Client: The target is an RNA 2',3'-cyclic phosphodiesterase from a Candidatus Bathyarchaeota archaeon: MVNKIYGAMENVSFKPFQVEIKGLGAFPNLRFPRVVWAGIRKGAEELRNIFEQLEPQLRKLGFQPDPKGFSPHITIARVKTGRNKAELAKTLKELAEKEFGVMIAKCLRLKKSTLTPRGPIYTTLKEVCR

The starting antibody Fv is: VH: QVQLQESGPGLVAPSQSLSITCTVSGFSLTDSDVNWVRQPPGKGLEWLGMISDEGDTLYNSALKSRLSISKDNSKSQVFLKMNSLHTDDTARYYCARLQYFGRMYWGQGTTLTVSS VL: DIVLTQSPASLSASVGETVTITCRASGNAYYRLAWYQQKQGKSPQLLVYYADNLADGVPSRFSGSGSGTQYSLKINSLQPEDFGSYYCQHEDVDSWTFGGGTKLEIK

Predicted structure:
Amino acid sequence: MVNKIYGAMENVSFKPFQVEIKGLGAFPNLRFPRVVWAGIRKGAEELRNIFEQLEPQLRKLGFQPDPKGFSPHITIARVKTGRNKAELAKTLKELAEKEFGVMIAKCLRLKKSTLTPRGPIYTTLKEVCR
Amino acid sequence: QVQLQESGPGLVAPSQSLSITCTVSGFSLTDSDVNWVRQPPGKGLEWLGMISDEGDTLYNSALKSRLSISKDNSKSQVFLKMNSLHTDDTARYYCARLQYFGRMYWGQGTTLTVSS
Amino acid sequence: DIVLTQSPASLSASVGETVTITCRASGNAYYRLAWYQQKQGKSPQLLVYYADNLADGVPSRFSGSGSGTQYSLKINSLQPEDFGSYYCQHEDVDSWTFGGGTKLEIK
């Protein structure tokens, strides 16, 4: 199966592109957040294009589509309590335009997650670079 | 299949009260926020308020004194109540739910006419 | 609350044209700006969230852009199904605010 997934990854057409990580937000909203995330400004369209090329091929291999769809973002934290909601909302507004960095995206990587008593360990099984 | 459906009285006299029910299916109200939005005939959208998964509420500040939003999680129902109705409250009333980033569901709306 | 001003209020265009609708906020919206499409007689549908992220299932001919107080929705190569009304919306901590809308009509 890994070699078939690698073949699907090799079929994805893209060039290296800039990914800008900027701003904080919350889902479902700032007042009653459940998830805090960092946004992707530049590079979101290119990531969506990669997803649209890859997902149909994985579906043919028997992988089910993500019911949440595709949403480029970086989850930073999950909110477990309603404590400090006003302070969190204030901080999220103050960091809405915070620049966290820019990277060049040029590789697709298939990762394996191995759960250990100390938490998950991630290893790269396959890699396709451009 | 996520669905939201609004139901209400249709026609109400001025100064009376409105109660509209949003009945949901395909998701749990304990995992979702629900927003209320109205649209007067031929006009734009106006946010009324919301109720969170934990039951906290927010209201449009201009309407706050007349609005109440509540829910019954076990019946999968969200309730919008509005007091002291005026003819300007004539509109189509929607409930809406954001499932996750980039996916949102709306009911079809129900029309309220406030007329003497 | 932030006031959103959309322009133009109405617009006529032909199939195949490219149009741009703008939304000006009375203060910094901090990218918390969404775009909705509403076809006549139908409920609104989300097009863009967080200023420039396409909602699930939205064609790539739609794009959002902007920062600060100025935001835009661009529709490339208009299709017959694109005619209708468009609304911008801002999410603040305690409220949503909608723009006044832009009606896009077939020429």
């Amino acid at each position: 199966m890994v070699n078939k997934i690698y073949g699907a990854m090799e079929n994805v057409s893209f060039k290296p592109f800039q990914v800008e990580i900027k701003g904080l937000g919350a889902f479902p909203n700032l007042r009653f957040p459940r998830v805090v995330w960092a946004g992707i400004r530049k590079g979101a369209e290119e990531l969506r294009n990669i997803f649209e090329q890859l997902e149909p091929q994985l579906r043919k291999l028997g992988f089910q589509p993500d019911p949440k769809g595709f949403s480029p973002h970086i989850t930073i934290a999950r909110v477990k309590t309603g404590r400090n909601k006003a302070e969190l909302a204030k901080t999220l507004k103050e960091l809405a335009e915070k620049e966290f960095g820019v990277m060049i995206a040029k590789c697709l990587r298939l990762k394996k997650s191995t759960l250990t008593p100390r938490g998950p360990i991630y290893t790269t099984l396959k890699e396709v670079c451009r | 299949q996520v669905q939201l459906q609004e139901s209400g009285p249709g026609l109400v006299a001025p100064s009376q009260s409105l109660s509209i029910t949003c009945t949901v299916s395909g998701f749990s109200l304990t995992d979702s926020d629900v927003n209320w939005v109205r649209q007067p005939p031929g006009k734009g959208l106006e946010w009324l308020g919301m109720i969170s998964d934990e039951g906290d509420t927010l209201y449009n500040s201009a309407l706050k004194s007349r609005l109440s939003i509540s829910k019954d999680n076990s019946k999968s129902q969200v309730f919008l109540k509005m007091n002291s109705l005026h003819t300007d409250d004539t509109a189509r009333y929607y409930c809406a739910r954001l499932q996750y980033f980039g996916r949102m569901y709306w009911g079809q709306g129900t029309t309220l006419t406030v007329s003497s | 609350d932030i006031v959103l001003t959309q322009s133009p209020a109405s617009l006529s265009a032909s199939v195949g044209e490219t149009v741009t609708i703008t939304c000006r906020a009375s203060g910094n919206a901090y990218y918390r700006l969404a775009w909705y499409q509403q076809k006549q007689g139908k409920s609104p549908q989300l097009l863009v969230y967080y200023a420039d992220n396409l909602a699930d299932g939205v064609p790539s001919r739609f794009s959002g852009s902007g920062s600060g107080t100025q935001y835009s929705l661009k529709i490339n190569s208009l299709q017959p199904e694109d005619f209708g009304s468009y609304y911008c919306q801002h999410e603040d901590v305690d409220s949503w605010t909608f723009g006044g809308g832009t009606k896009l009509e077939i020429k």

Where does it sit?

Consultant: On a surface of the target where Phe27, Phe32 and Trp37 lie among basic residues such as Arg31, Arg34, Arg41 and Lys68. Antibody residues are marked heavy or light, numbered sequentially along each chain. The structures are predicted, and every effect on binding is a computed judgment of the interface, not a measurement.

Client: What does heavy Leu58→Ser + light Tyr30→Asp do?

Consultant: The modelled interaction gets much weaker. Heavy Leu58 ordinarily rests on target Arg31 and Phe32, and light Tyr30 on target Ala96 and Glu97. The variant has no reliable pose, but lost packing and a new negative charge near Glu97 are plausible causes.

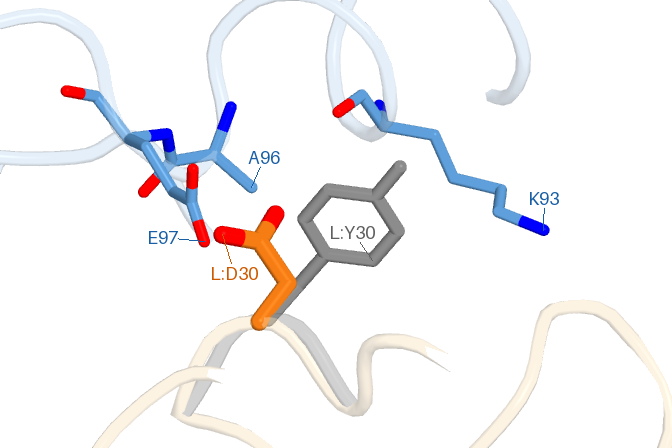
Light Tyr30→Asp is overlaid on the earlier pose, with the old side chain gray, the new one orange and target Lys93, Ala96 and Glu97 blue. Only one of the repeated predictions is pictured each time, with dashes for its possible hydrogen bonds; the text goes by what most predictions agree on, which may be fewer bonds.

Client: And light Glu91→Ser + light Asp94→Tyr, in CDR-L3?

Consultant: The predicted effect is negative. Light Glu91 packs against target Asn29 and hydrogen-bonds to the Leu30 backbone, whereas serine makes no lasting contact. Light Tyr94 still touches target Arg31 but cannot form aspartate's salt bridge. Either loss could explain it.

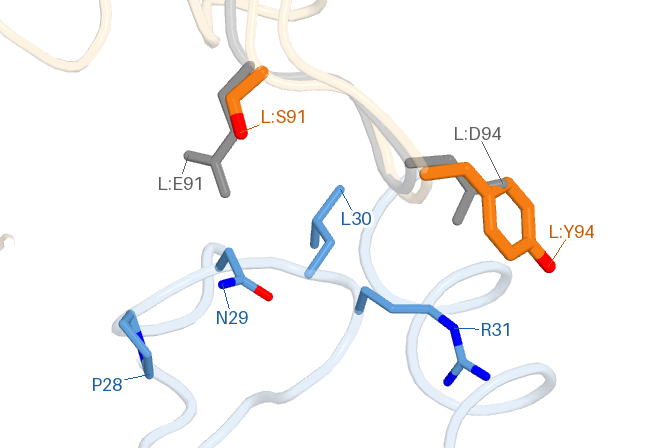
Light Glu91→Ser + light Asp94→Tyr appear beside target Pro28, Asn29, Leu30 and Arg31.

Client: What about heavy Leu58→Val + heavy Phe101→Val?

Consultant: Predicted binding is essentially unchanged. Heavy Val58 keeps leucine's partners. In CDR-H3, heavy Val101 still meets target Phe27 and Trp37, loses His73, and trades packing on Ser71 for a backbone hydrogen bond. An aromatic ring seems dispensable there.

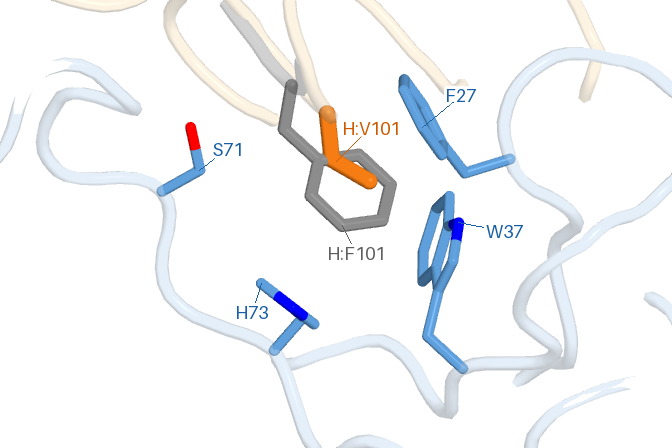
Heavy Phe101→Val is shown with target Phe27, Trp37, Ser71 and His73.

Client: How does light Arg32→Gly + light Asp92→Gly fare?

Consultant: It is predicted to impair binding severely, leaving no trustworthy pose. Glycine cannot supply light Arg32's hydrogen bonds to the target's Leu24 and Leu92 backbone, its packing on Leu30, or light Asp92's salt bridge to target Lys93. It may also loosen both loops.

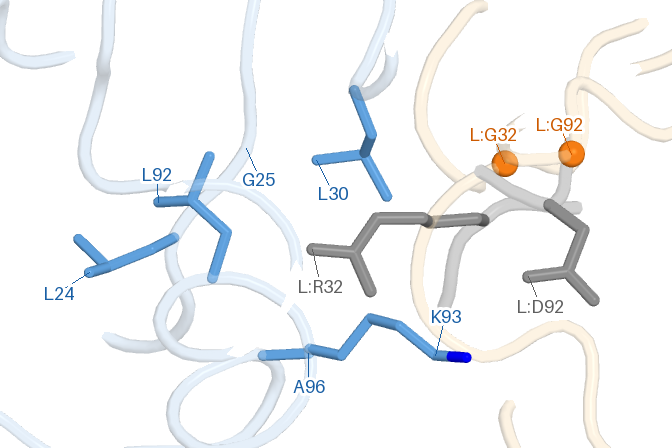
Light Arg32→Gly + light Asp92→Gly are drawn near target Leu24, Leu30, Leu92 and Lys93.

Client: Then heavy Leu58→Tyr + light Tyr49→Phe + light Ala51→Ile?

Consultant: The predicted effect is strongly negative. Light framework residue 49 loses the hydroxyl that bonds to target Ser71. The other replacements add bulk, at heavy 58 beside target Phe32 and at light 51, which only grazes target Arg41. Crowding is possible, but no dependable pose shows it.

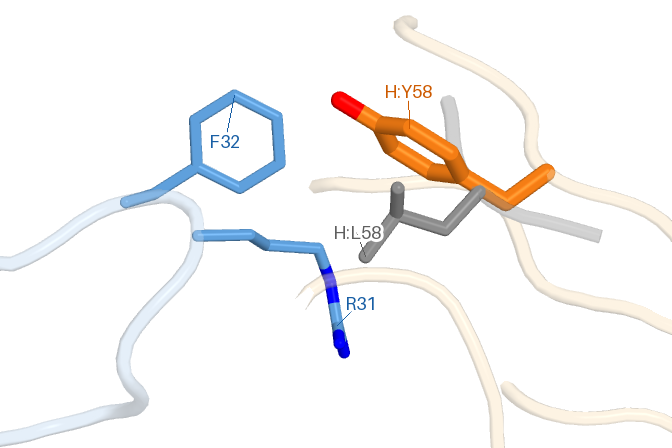
Heavy Leu58→Tyr is shown beside target Arg31 and Phe32.

Client: What happens with heavy Asp31→Glu + light Arg32→Asp + light Asp52→Ser?

Consultant: The modelled interaction weakens sharply, and the placement becomes uncertain. Light Asp32 cannot donate arginine's hydrogen bonds, and light Ser52 cannot form the salt bridge to target Arg41. Heavy Asp31 bonds to target Arg34 through backbone, which glutamate could preserve, so the light replacements are the likelier causes.

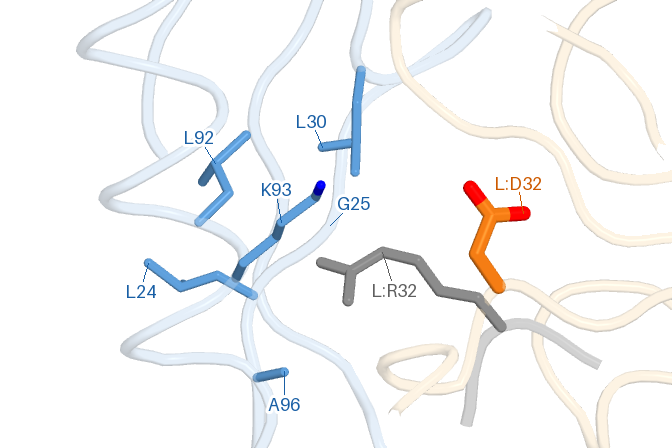
Light Arg32→Asp appears with target Leu24, Gly25, Leu30 and Leu92.

Client: And heavy Asp53→Ser + heavy Arg103→Lys?

Consultant: The predicted effect is about neutral. At heavy 53, the salt bridge to target Arg34 becomes a hydrogen bond, and heavy Lys103 drops arginine's bond to the target's Pro67 backbone. Neither original contact looks essential.

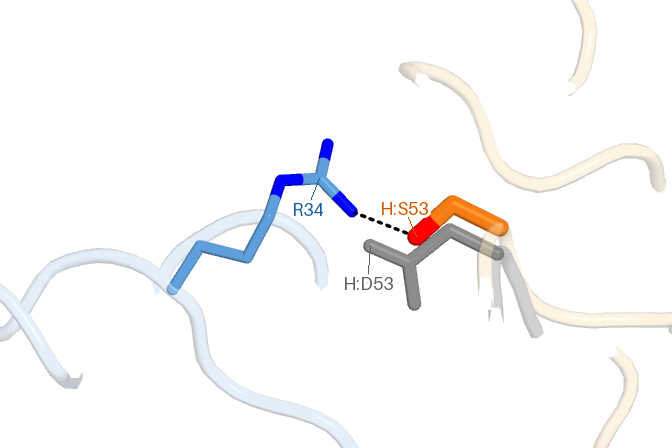
Heavy Asp53→Ser is shown facing target Arg34.

Client: What about heavy Phe101→Ile + light Asp52→Glu?

Consultant: The modelled interaction gets stronger, making this the best design so far. Heavy Ile101 packs on target Phe27, Trp37 and His73, retaining the histidine contact that valine lacks. The longer light Glu52 keeps the salt bridge and also lies against target Arg41. Light Tyr49 and Tyr50 gain contacts too, suggesting a closer fit, though neither replacement can take sole credit.

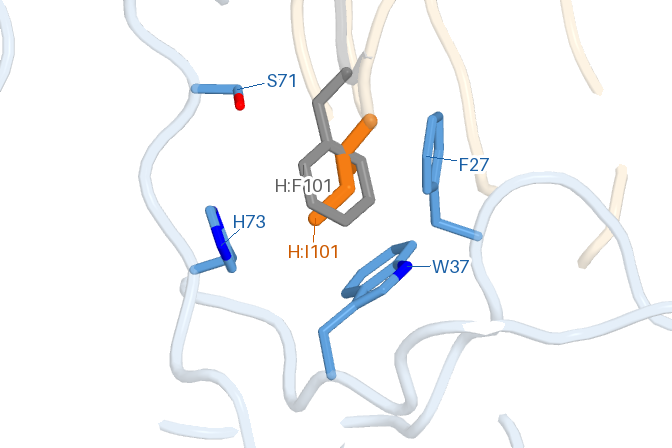
Heavy Phe101→Ile sits among target Phe27, Trp37, Ser71 and His73.

Client: On that design, what does heavy Ser52→Arg + heavy Ile101→Val + light Leu54→Val do?

Consultant: It is predicted to impair binding greatly, with no credible pose. Heavy Ser52 lies against target Phe32, and light Leu54 makes a backbone hydrogen bond with target Arg48. Since heavy Val101 is tolerated in an earlier trial, I suspect heavy Arg52, a long positive side chain near the target's arginines, though it is not isolated.

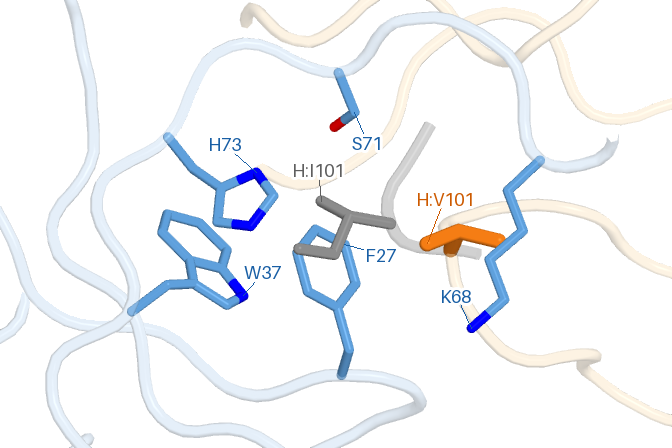
Heavy Ile101→Val is drawn with target Phe27, Trp37, Lys68, Ser71 and His73.

Client: And heavy Asp33→Leu + heavy Ser52→Asn + light Tyr31→Met?

Consultant: The predicted effect is positive, and this becomes the best design so far. Heavy Leu33 keeps packing on target Pro28 but gives up bonds to Asn29 and Arg34, while heavy Glu54 picks up a salt bridge to Arg34. Heavy Asn52 stays on target Phe32. Light Met31 leaves target Arg41 and rests on Ala96 and Glu97. Nonpolar packing may suit these spots, provided Arg34 finds another partner.

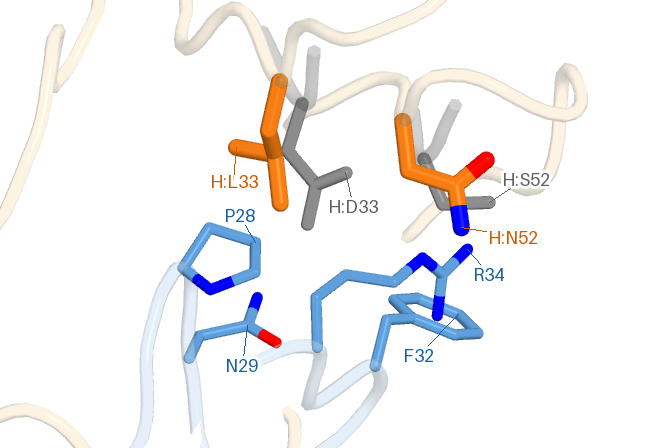
Heavy Asp33→Leu + heavy Ser52→Asn appear beside target Pro28, Asn29, Phe32 and Arg34.

Client: From there, how does heavy Tyr100→Phe + heavy Gly102→Glu fare?

Consultant: The modelled interaction gets weaker. Heavy Phe100 keeps target Phe27 and His73 but swaps Lys68 for Val35. Heavy Glu102 forms a salt bridge to target Arg48, where glycine merely brushes Ser71. However, heavy Ile101 loses its bond to target Ser71, and light Arg32 its bond to Leu24, which may outweigh the gain.

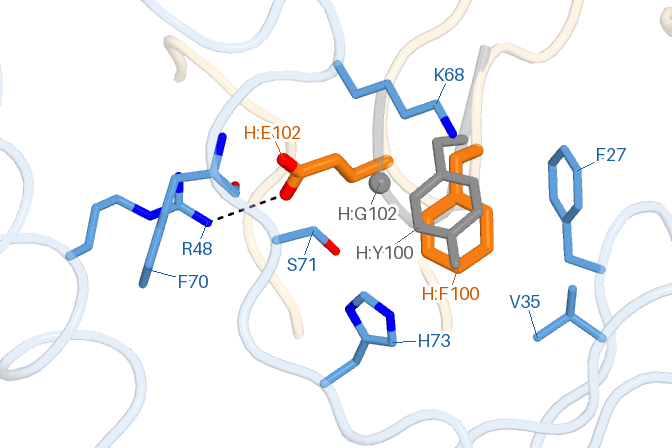
Heavy Tyr100→Phe + heavy Gly102→Glu are shown with target Phe27, Val35, Arg48, Lys68 and Ser71.

Client: What about heavy Asp56→Val + light Arg32→Ile?

Consultant: Predicted binding holds about level, so neither is kept. Heavy Val56 rests on target Phe32 as aspartate does. Light Ile32 loses the bonds to the target backbone but still packs on Leu30, while light Asn53 gains a hydrogen bond to target Arg41. Arginine's bonds are apparently not indispensable.

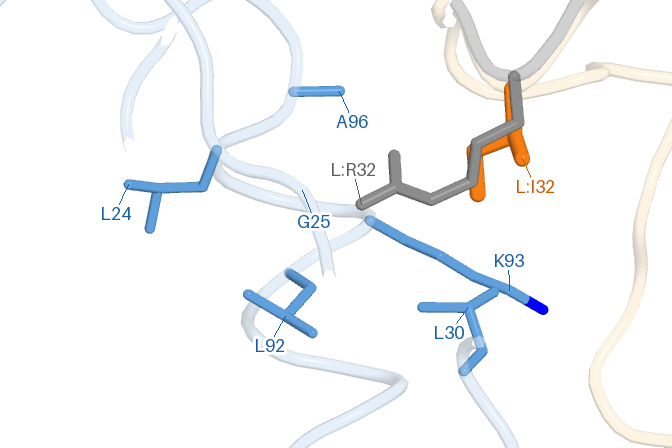
Light Arg32→Ile is drawn near target Leu24, Gly25, Leu30 and Leu92.

Client: And heavy Leu58→Asn + heavy Ile101→Met + heavy Arg103→Ser?

Consultant: There is no clear predicted effect. Heavy Asn58 lets go of the target, heavy Met101 keeps target Trp37 and His73 but loses Phe27, and heavy Ser103 only skims target Lys68. New hydrogen bonds from heavy Tyr100 and light Val93 may compensate. This also suggests that lost leucine packing alone cannot explain the heavy Ser58 trial.

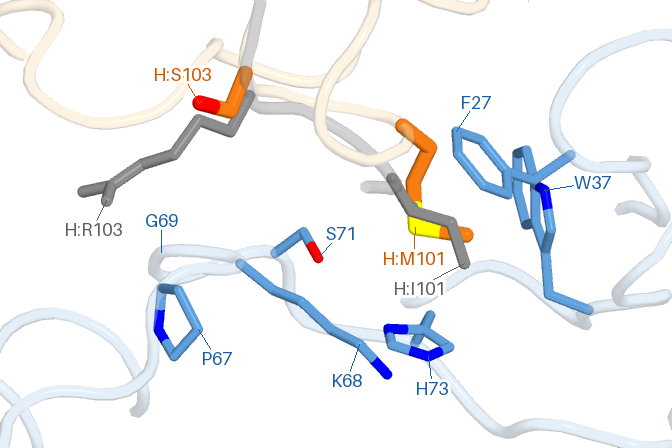
Heavy Ile101→Met + heavy Arg103→Ser appear with target Phe27, Trp37, Lys68, Gly69 and His73.

Client: What does heavy Tyr100→Phe + heavy Gly102→Glu + light Glu52→Tyr do?

Consultant: It is predicted to improve binding and becomes the best design so far. Light Tyr52 packs on target Arg41, with a hydrogen bond instead of the salt bridge. Heavy Glu102 now pairs with target Lys68 and lies against Phe27, while heavy Phe100 largely withdraws and heavy Gln99 settles on target Phe27 and Pro28. The same heavy pair is unfavorable without light Tyr52, so that replacement makes the difference in this setting, perhaps by letting CDR-H3 sit differently.

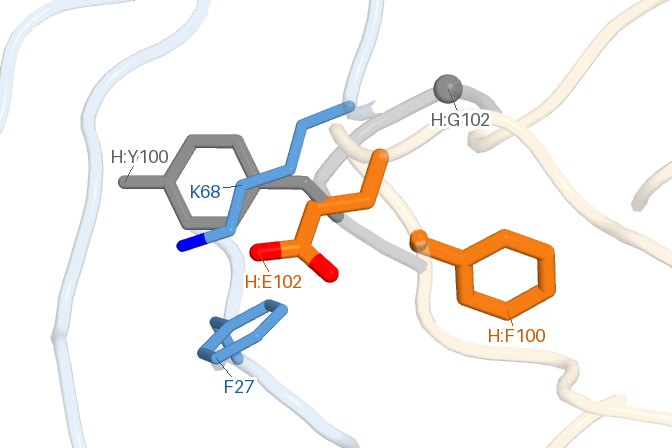
Heavy Tyr100→Phe + heavy Gly102→Glu are shown with target Phe27 and Lys68, the old binder overlaid on the new pose.

Client: On that background, what about heavy Arg103→Asn + light Arg32→Phe + light Asp56→Tyr?

Consultant: The predicted effect is negative. Heavy Asn103 retains the backbone bond to target Lys68. Light Phe32 trades hydrogen bonds for packing on target Leu30, Leu92 and Lys93. Light Tyr56 packs on target Phe51 and Phe70 but forfeits aspartate's salt bridge to Arg48 and bond to the Phe70 backbone. Extra packing seemingly fails to repay those polar losses.

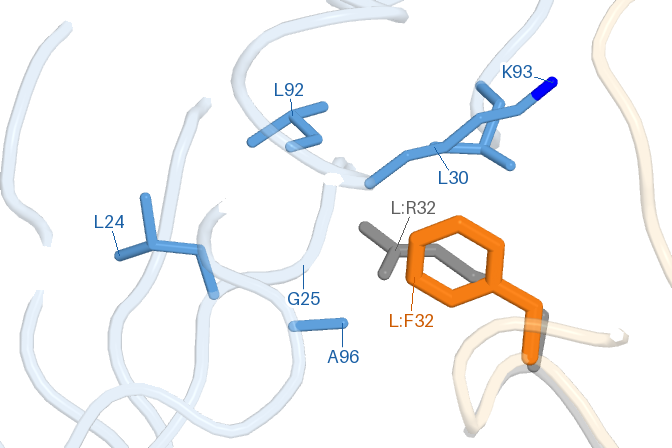
Light Arg32→Phe is drawn among target Leu24, Leu30, Leu92 and Lys93.

Client: And heavy Asn52→Glu + light Met31→Tyr + light Arg32→Gln?

Consultant: The modelled interaction gets far weaker, with no convincing pose. Heavy Glu52 puts a charge beside target Phe32, and light Gln32 may be too short for arginine's bonds to the target backbone. Light Tyr31, replacing methionine at target Ala96 and Glu97, is tolerated in the starting design. The cause remains unresolved.

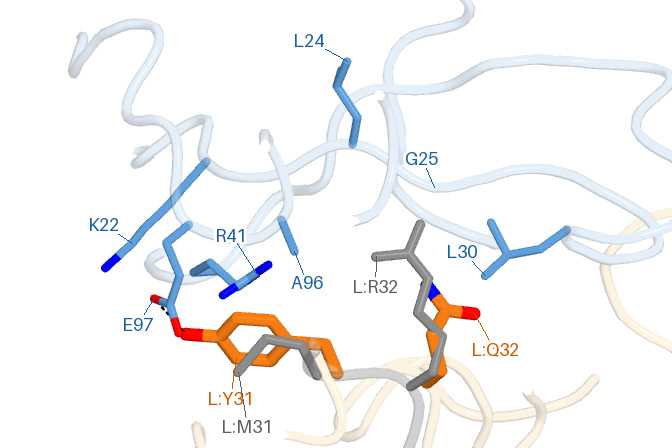
Light Met31→Tyr + light Arg32→Gln appear near target Leu24, Leu30, Arg41, Ala96 and Glu97.

Client: Which design is best overall?

Consultant: The one carrying heavy Asp33→Leu + Ser52→Asn + Tyr100→Phe + Phe101→Ile + Gly102→Glu and light Tyr31→Met + Asp52→Tyr. It is predicted to bind far better than the start, with a confidently modelled interface: VH: QVQLQESGPGLVAPSQSLSITCTVSGFSLTDSLVNWVRQPPGKGLEWLGMINDEGDTLYNSALKSRLSISKDNSKSQVFLKMNSLHTDDTARYYCARLQFIERMYWGQGTTLTVSS VL: DIVLTQSPASLSASVGETVTITCRASGNAYMRLAWYQQKQGKSPQLLVYYAYNLADGVPSRFSGSGSGTQYSLKINSLQPEDFGSYYCQHEDVDSWTFGGGTKLEIK

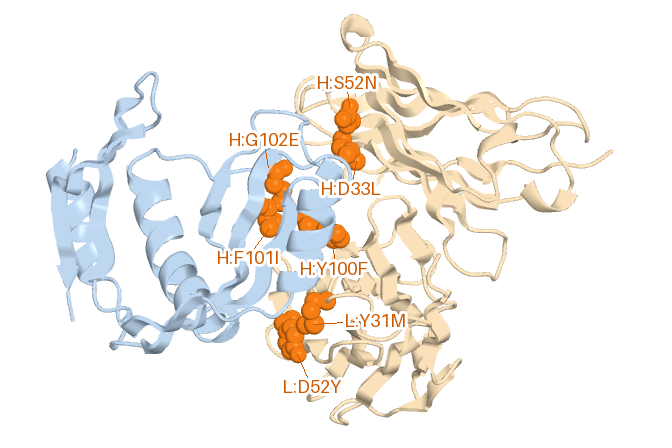
The final complex shows the target in pale blue, the binder in pale orange and the side chains that differ from the start as orange spheres.

Client: So what does this target want from a binder?

Consultant: The predictions favor nonpolar packing on its aromatic residues: isoleucine at heavy 101 against target Phe27, Trp37 and His73, and leucine at heavy 33 against Pro28 and Phe32, with a small neutral residue at heavy 52.

Around that, they favor acidic partners for the target's positive charges: light Asp94 for Arg31, light Asp92 for Lys93, light Asp56 for Arg48, and heavy Glu54 for Arg34. Heavy Glu102 suits target Lys68 when accompanied by light Tyr52 on target Arg41. Light Arg32 and Glu91 supply hydrogen bonds to the target backbone, although isoleucine is tolerated at light 32.

Replacements mostly come in groups, so the warnings are tentative. The predictions disfavor designs with a long charged residue at heavy 52, serine or tyrosine at heavy 58, glycine, aspartate, glutamine or phenylalanine at light 32, or the acids stripped from CDR-L3 or light 56.